# Substitutions in an antibody Fv designed against a deazaflavin-dependent nitroreductase

The target is an actinomycete deazaflavin-dependent nitroreductase: MTDPRLSIRPPEWLKDVNAQIMSDPESSAAVLTVVGRRSGTPRRTPVTLYETEGSRYLVGGFPGADWVRNVRAAETAELSVAGTEERIRLVELDAASAEPILRAWPEVTPDGVAIMRDAGVIPDVTPDSLAAVAGLCPVFRVESA

The starting binder is an antibody Fv: VH: EVQLVESGGGLVQPGGSLRLSCAASGFKLSNLNIHWVRQAPGKGLEWVGLIYVQLGKTIYDPKFQDRATISADNSKNTAYLQMNSLRAEDTAVYYCAREFQLFLPYWGQGTLVTVSS VL: DIQMTQSPSSLSASVGDRVTITCRASRDLSIFLNWYQQKPGKAPKVLIYYTDRLREGVPSRFSGSGSGTDYTLTISSLQPEDFATYYCLQSRNKPLTFGQGTKVEIK

The two are predicted to dock like this:
């Protein structure tokens, strides 16, 4: 009973977008750095950081993304926001705890959710459709290490 | 539903100042980049500047650098454009737009500023 | 600053015609060239982003192509509702810069 969506990766064209974002020192993007599970070298990825009720979260909208797999293999990562580096731990939430974060995701990143739909992760961009992928799309709580 | 609504336009005398508002609904501004673009009557689109709301950092087209200030108030979910030392050539419809990863998919309806000599 | 040269500045065409609009940049844009449609009294609407990606809800008769410094918007079969002004926008570097626009008039 393996969900085929577990293998869905970000579209290839996002590589150029991510490279441009990370080349701009004035970008507001949050950048996650985590050691590659196979390469052993640091891998940098722009991520959407969602803060609510005093907690910070990352969502793996593409379950097969390299950063998701690398985070699960690593003890810690680095998070860069506004030029400030922080050593973090990412705690993966269970489906019940992930559900309200995913339900909010369409409001947090409407275009990010549209890309998830186009890739086949969700059938539409509604809060109910995002909530329904709890347990498929991981949600990580960001904690200081 | 993602919406941006500009307000604060109107008639201003040369040398005057004006503050335009860009109210967001359906999303929170706090982690986003908000741009201001203007269009003089019968003319093309002209980029004014942006704010990285999370950082509070602003970037302007050099021609506006010393007359424009872009800001945001997260408690009101609103971005602002302050224009000083207005001239007749500043007469334009002013739009705010929300960036997504290096393009502008969401625009407000615009607000007209008329600088009358 | 990256300069954008858009051509033509205006054109007239019949319903069903193939229309081509071009933008040339003073520097390489990678994929960061976007196309907007603007109808009188309305805000611009994105048609194409990242050179060739069609925004949801935009008719498939619109397409984008190009690389480096040369980019093209094509309308394969012009429709009456395509009467508008079209702008390219480079978003690779600040300040962002628009082409000067192309007004499309339908005969």
């Amino acid at each position: 009973m393996t969900d085929p969506r577990l293998s869905i990766r970000p579209p290839e064209w996002l590589k150029d977008v991510n490279a441009q974002i990370m080349s701009d020192p004035e970008s507001s993007a949050a950048v996650l750095t985590v050691v590659g599970r196979r390469s052993g070298t640091p891998r940098r990825t722009p991520v959407t950081l969602y803060e609510t009720e005093g907690s910070r979260y990352l969502v793996g909208g593409f379950p097969g993304a390299d950063w998701v797999r690398n985070v699960r293999a690593a003890e810690t990562a680095e998070l860069s926001v506004a030029g400030t580096e922080e050593r973090i731990r990412l705690v993966e939430l269970d489906a019940a705890s992930a559900e309200p974060i995913l339900r909010a995701w369409p409001e947090v990143t409407p275009d990010g959710v549209a890309i998830m739909r186009d890739a086949g992760v969700i059938p539409d961009v509604t809060p109910d459709s995002l909530a329904a992928v709890a347990g498929l799309c991981p949600v990580f709580r960001v904690e200081s290490a | 539903e993602v919406q941006l609504v500009e307000s604060g336009g109107g008639l201003v005398q040369p040398g005057g100042s004006l503050r335009l508002s860009c109210a967001a609904s359906g999303f929170k501004l706090s982690n986003l980049n908000i741009h201001w673009v203007r269009q003089a009557p019968g003319k093309g689109l002209e980029w004014v500047g942006l704010i990285y709301v999370q950082l509070g950092k602003t970037i302007y087209d050099p021609k506006f650098q010393d007359r424009a200030t872009i800001s945001a108030d997260n408690s009101k979910n609103t971005a602002y454009l302050q224009m000083n030392s207005l001239r007749a050539e500043d007469t334009a419809v002013y739009y705010c737009a929300r960036e997504f990863q290096l393009f502008l998919p969401y625009w407000g309806q615009g607000t007209l500023v008329t600088v009358s000599s | 600053d990256i300069q954008m040269t858009q051509s033509p500045s205006s054109l007239s065409a019949s319903v069903g015609d193939r229309v081509t609009i071009t933008c040339r940049a003073s520097r390489d844009l990678s994929i960061f060239l976007n196309w907007y449609q603007q109808k009188p009294g309305k805000a611009p609407k994105v048609l194409i982003y990242y050179t060739d990606r069609l925004r949801e809800g935009v008719p498939s008769r619109f397409s984008g192509s190009g690389s480096g410094t040369d980019y093209t918007l094509t309308i394969s079969s012009l429709q009456p509702e395509d009467f508008a002004t079209y702008y390219c926008l480079q978003s690779r570097n600040k300040p962002l810069t628009f082409g000067q626009g192309t007004k499309v008039e339908i005969k």

Numbering runs sequentially along each chain. Binder residues are marked heavy or light, and unmarked residues are the target's. All structures and binding outcomes here are computed, not measured.

The site comprises a helical face from W13 to I21, a loop from D24 to S28 with A82 nearby, and a second helical patch from P110 to D118. Initially, CDR-H2 meets the loop, while CDR-H3 and the light chain share the helices. Each variant is compared with its parent, the best design so far.

## 1. Heavy F100L + light R53N

With heavy F100L + light R53N, predicted binding worsens greatly, and the parent stays. Heavy F100, in CDR-H3, originally rests against D111, G112 and I115, and light R53, in CDR-L2, against W13. The variant cannot be placed reliably on the target, so its contacts are unknown and neither substitution can be singled out.

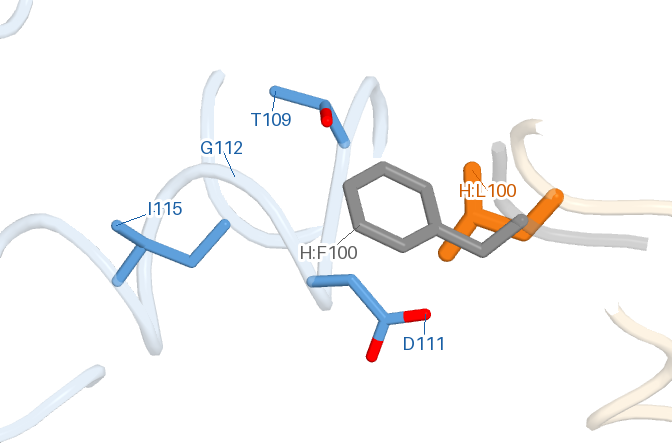
Heavy F100L near D111, G112 and I115, with the old side chain gray, the new one orange and target residues blue. Only one of the repeated predictions is pictured each time, with dashes for its possible hydrogen bonds; the text follows the consensus of the predictions, so the two can differ.

## 2. Heavy L55R

Bearing heavy L55R, the binder is predicted to bind more strongly, and this variant becomes the parent. The CDR-H2 leucine lies against S28 and A82. Arginine keeps the A82 contact, hydrogen-bonds to the P25 backbone and takes over the E26 salt bridge from heavy K57. A long, positive hydrogen-bond donor probably suits this acidic loop better than a hydrocarbon does.

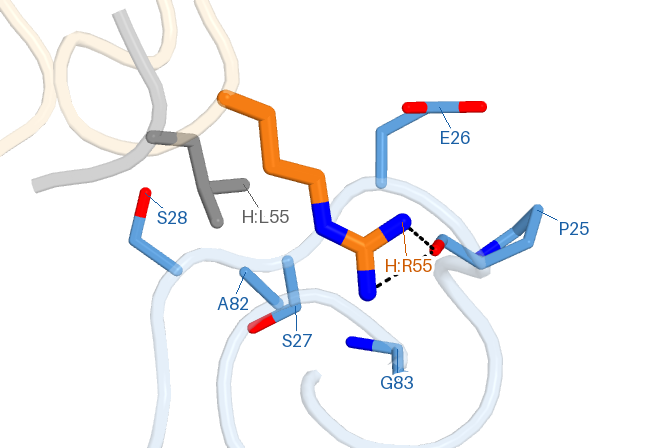
Heavy L55R beside P25, E26, S28 and A82.

## 3. Heavy Q54N

With heavy Q54N in place, the modelled binder plausibly binds better, and the substitution is carried forward. In CDR-H2, glutamine contacts A82, whereas asparagine also meets S28 and hydrogen-bonds to its backbone. Heavy R55 trades its E26 salt bridge for a backbone hydrogen bond. The shorter side chain may fit more easily here.

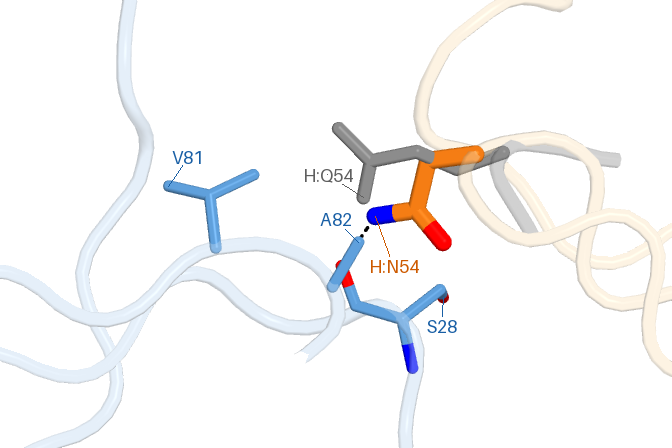
Heavy Q54N beside S28, V81 and A82.

## 4. Light R92K

Light R92K preserves predicted binding and is not adopted. This CDR-L3 residue hydrogen-bonds to Q20 through its own backbone, which lysine supplies equally well. Elsewhere, heavy R55 regains its salt bridge to E26.

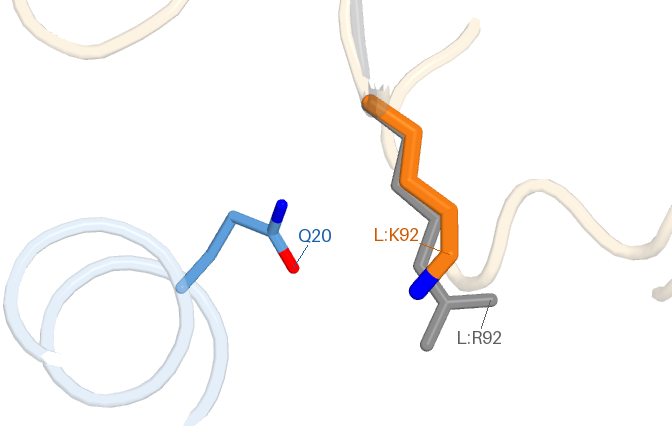
Light R92K beside Q20.

## 5. Heavy L102I

Predicted binding holds steady with heavy L102I, so the parent stands. The CDR-H3 leucine contacts Q20, and isoleucine reaches I21 as well. Their similar size and hydrophobicity probably make the two interchangeable on this helix.

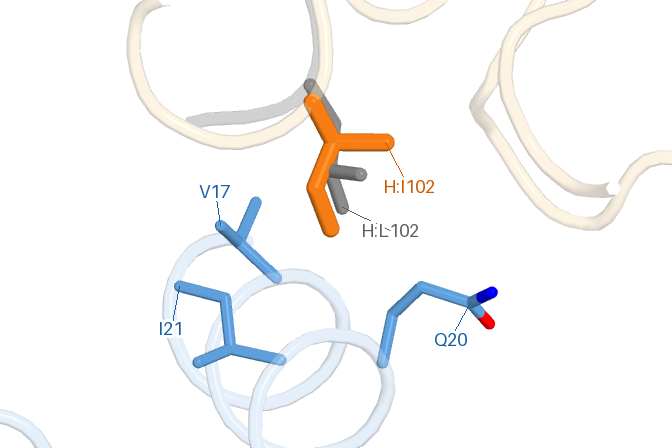
Heavy L102I near V17, Q20 and I21.

## 6. Heavy T58A + heavy F100V

Bearing heavy T58A + heavy F100V, the binder is expected to bind more strongly, and both substitutions enter the parent. Heavy position 58, in CDR-H2, makes no consistent contact before or after. Heavy F100 lies against D111 and I115, while valine only grazes D111. Heavy R55 recovers its E26 salt bridge, but heavy Q101 loses V17 and heavy Y106 loses its hydrogen bond to D111.

The contacts do not readily explain the gain, and neither substitution is isolated. The aromatic ring is evidently dispensable here, which casts some suspicion on light R53N in variant 1.

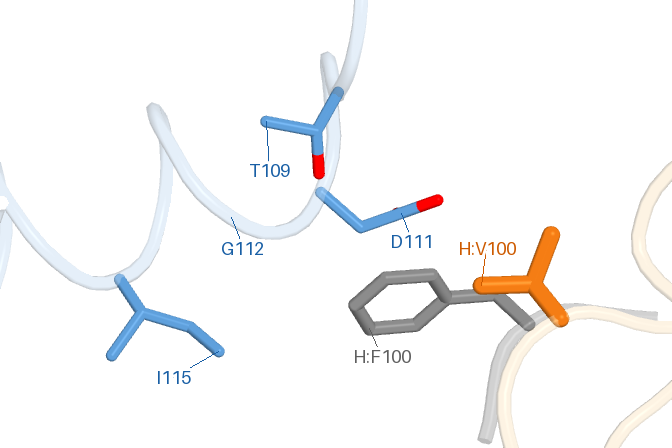
Heavy F100V near D111, G112 and I115.

## 7. Light R92K

With light R92K in the new parent, the modelled binder plausibly binds as before, and arginine is retained. The backbone hydrogen bond to Q20 again survives, consistent with a contact that depends little on the side chain.

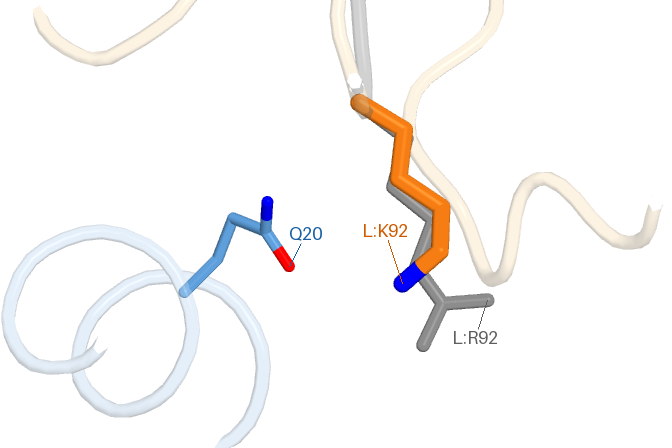
Light R92K and the target's Q20.

## 8. Light R55Y

Light R55Y leaves predicted binding about level and is set aside. The CDR-L2 arginine forms a salt bridge with D111, which the neutral tyrosine merely brushes. The ion pair may contribute little, as is common where water competes for both charges.

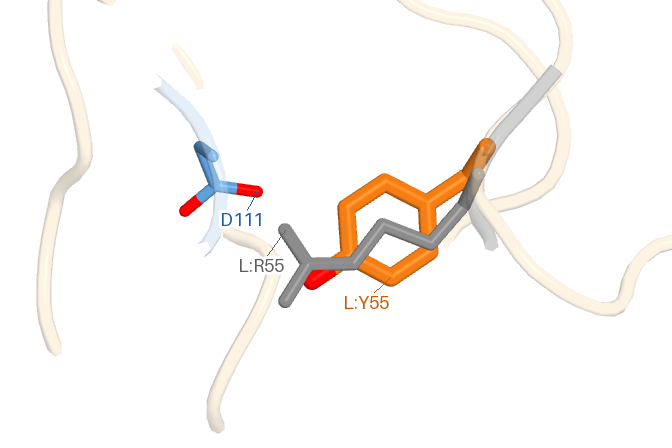
Light R55Y beside D111.

## 9. Heavy K57V

The predicted verdict on heavy K57V is little change, and the parent remains. Both lysine and valine lie against E26, although heavy R55 loses its salt bridge there. Positive charge seems unnecessary at this CDR-H2 position.

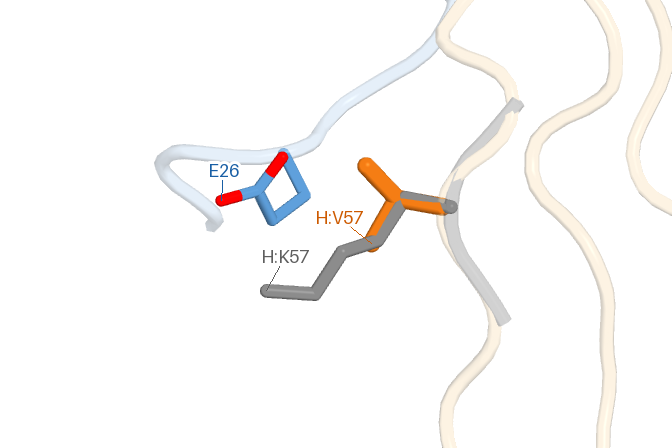
Heavy K57V beside E26.

## 10. Heavy N54A

Bearing heavy N54A, the binder has essentially unchanged predicted strength, and asparagine stays. Alanine gives up the hydrogen bond to the S28 backbone and only skims S28 and A82, while heavy R55 loses its bond to the E26 backbone. The gain in variant 3 may therefore owe more to removing glutamine's bulk than to adding a hydrogen bond.

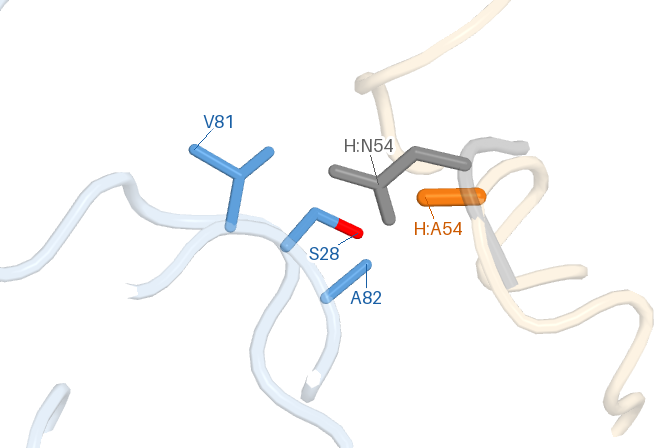
Heavy N54A near S28, V81 and A82.

## 11. Heavy Q101L

With heavy Q101L in place, the modelled binder plausibly binds worse, and the variant is dropped. The CDR-H3 glutamine rests against I21, whereas leucine makes only glancing contact with V17 and I21. Heavy L102 gains contact with I21 without making up the loss. Although these target residues are hydrophobic, glutamine's longer, unbranched stem may fit them better.

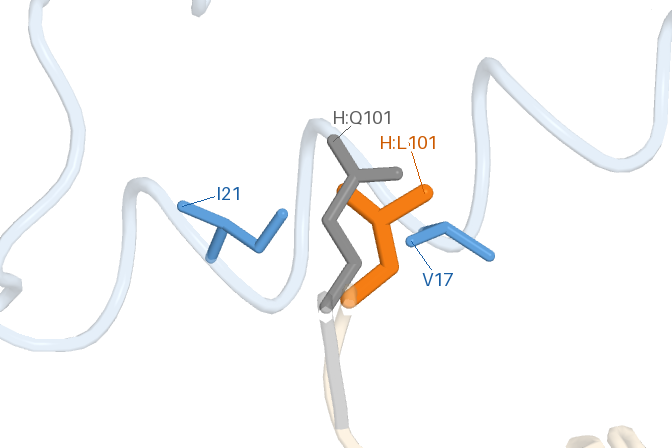
Heavy Q101L beside V17 and I21.

## 12. Heavy F103Y + light F32A

Heavy F103Y + light F32A diminishes predicted binding, so the parent is kept. In CDR-H3, tyrosine turns a marginal contact with D111 into a hydrogen bond. In CDR-L1, alanine forfeits the ring's contacts with V17 and Q20, though light I31 now meets V17. Uncovering this helix is the likelier cause, but the effects are not separated.

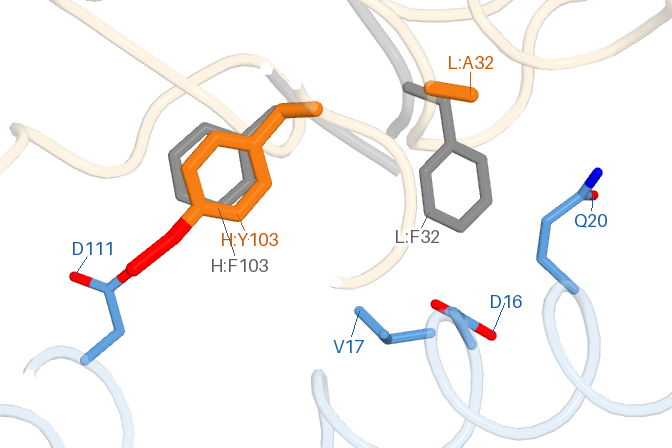
Light F32A and heavy F103Y with D16, V17, Q20 and D111.

## 13. Heavy N33L + light R92N

Predicted binding worsens with heavy N33L + light R92N, and neither is retained. Heavy N33, in CDR-H1, hydrogen-bonds to S28, which a leucine side chain cannot do, and heavy N54 also loses its bond to the S28 backbone. Light N92 keeps the backbone link to Q20. This suggests that S28 needs a polar partner, although the light substitution may contribute.

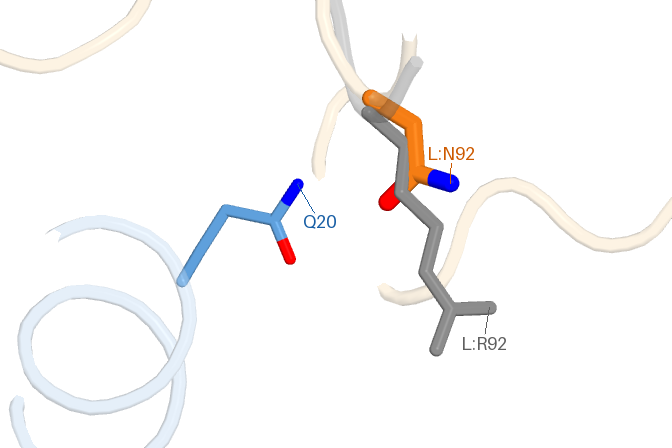
Light R92N beside Q20.

## 14. Heavy R55H + light F32G

Bearing heavy R55H + light F32G, the binder is predicted to bind far less strongly, and the parent stands. Histidine keeps its contact and backbone hydrogen bond with E26, but loses arginine's salt bridge, its bonds to the P25 and S27 backbones, and its contact with A82. Glycine leaves V17 and scarcely reaches Q20, and light R92 loses its bond to Q20. Weakening both the loop and helix contacts may explain the size of the fall.

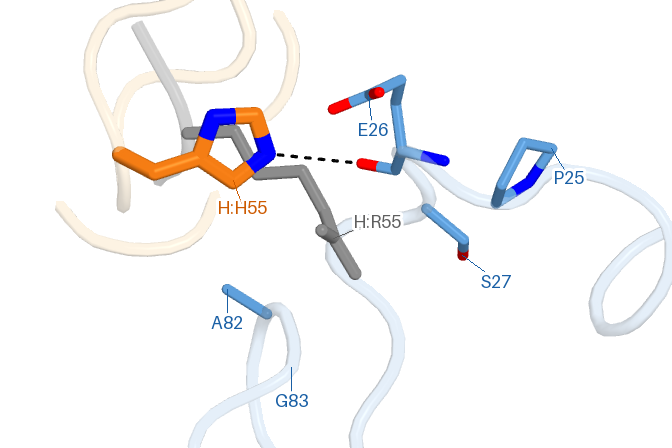
Heavy R55H beside P25, E26, S27 and A82.

## 15. Light Y49K

With light Y49K in place, the modelled binder plausibly binds much the same, and the substitution is not taken up. The framework tyrosine hardly meets D111, whereas lysine forms a salt bridge with it. Light R53 meanwhile loses its bridge to D118, so the two changes may cancel.

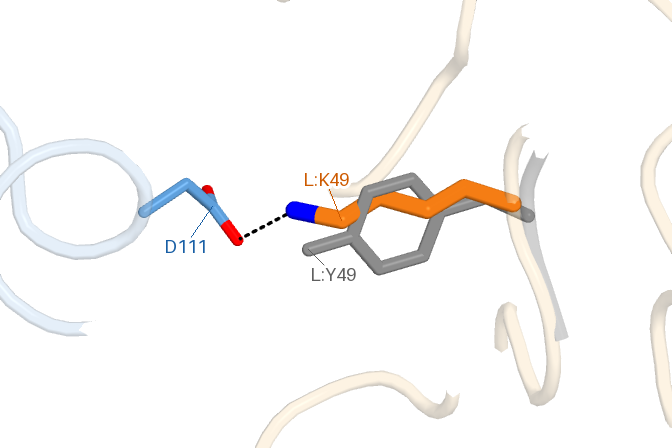
Light Y49K beside D111.

## 16. Heavy Y106W + light E56Y

Heavy Y106W + light E56Y diminishes predicted binding and is discarded. In CDR-H3, tyrosine lightly touches P110 and D111, while tryptophan settles against P110. In CDR-L2, glutamate's salt bridge with R117 gives way to tyrosine lying against R117 and V125. Either the lost charge pairing or the added bulk could be responsible.

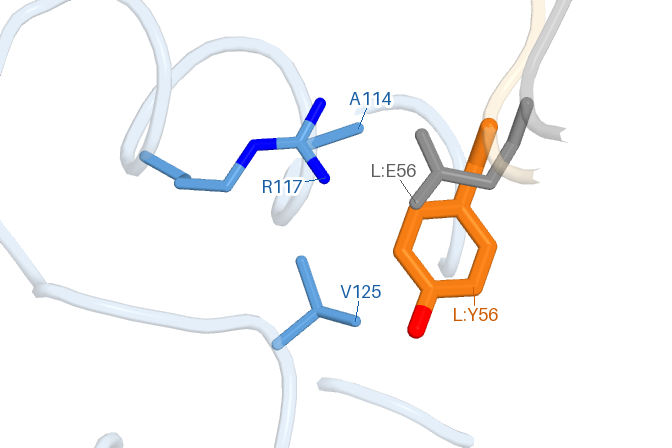
Light E56Y near A114, R117 and V125.

## What the target wants from a binder

The best design is variant 6, which carries heavy Q54N + L55R + T58A + F100V and the original light chain: VH: EVQLVESGGGLVQPGGSLRLSCAASGFKLSNLNIHWVRQAPGKGLEWVGLIYVNRGKAIYDPKFQDRATISADNSKNTAYLQMNSLRAEDTAVYYCAREVQLFLPYWGQGTLVTVSS VL: DIQMTQSPSSLSASVGDRVTITCRASRDLSIFLNWYQQKPGKAPKVLIYYTDRLREGVPSRFSGSGSGTDYTLTISSLQPEDFATYYCLQSRNKPLTFGQGTKVEIK

Its interface is modelled with confidence, and its predicted binding is far better than that of the starting design.

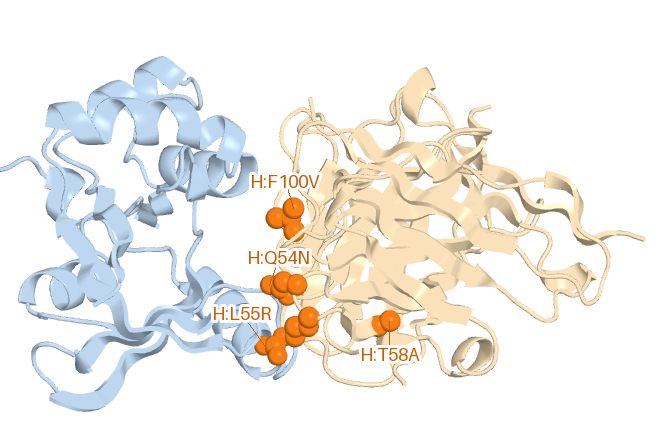
The final complex, with the target pale blue, the binder pale orange and side chains that differ from the start as orange spheres.

At the D24–S28 loop, the predictions favor arginine at heavy 55, long enough to reach both E26 and the loop backbone, and a compact asparagine or alanine at heavy 54. A polar residue at heavy 33 probably suits S28. Heavy Y52 and light K94 also engage D24, though neither is varied.

On the W13–I21 helix, they favor glutamine at heavy 101, leucine or isoleucine at heavy 102, and probably an aromatic ring at light 32. Light Y50 and R53 cover W13. Around D111, a small valine is acceptable at heavy 100, and adding or removing a salt bridge to D111 matters little. Light E56 appears worth keeping opposite R117.

The predictions argue most directly against leucine at heavy 101. On the weaker evidence of paired substitutions, they also discourage shrinking light F32, replacing heavy N33, heavy R55 or light R53, and introducing bulkier aromatics at heavy 106 and light 56.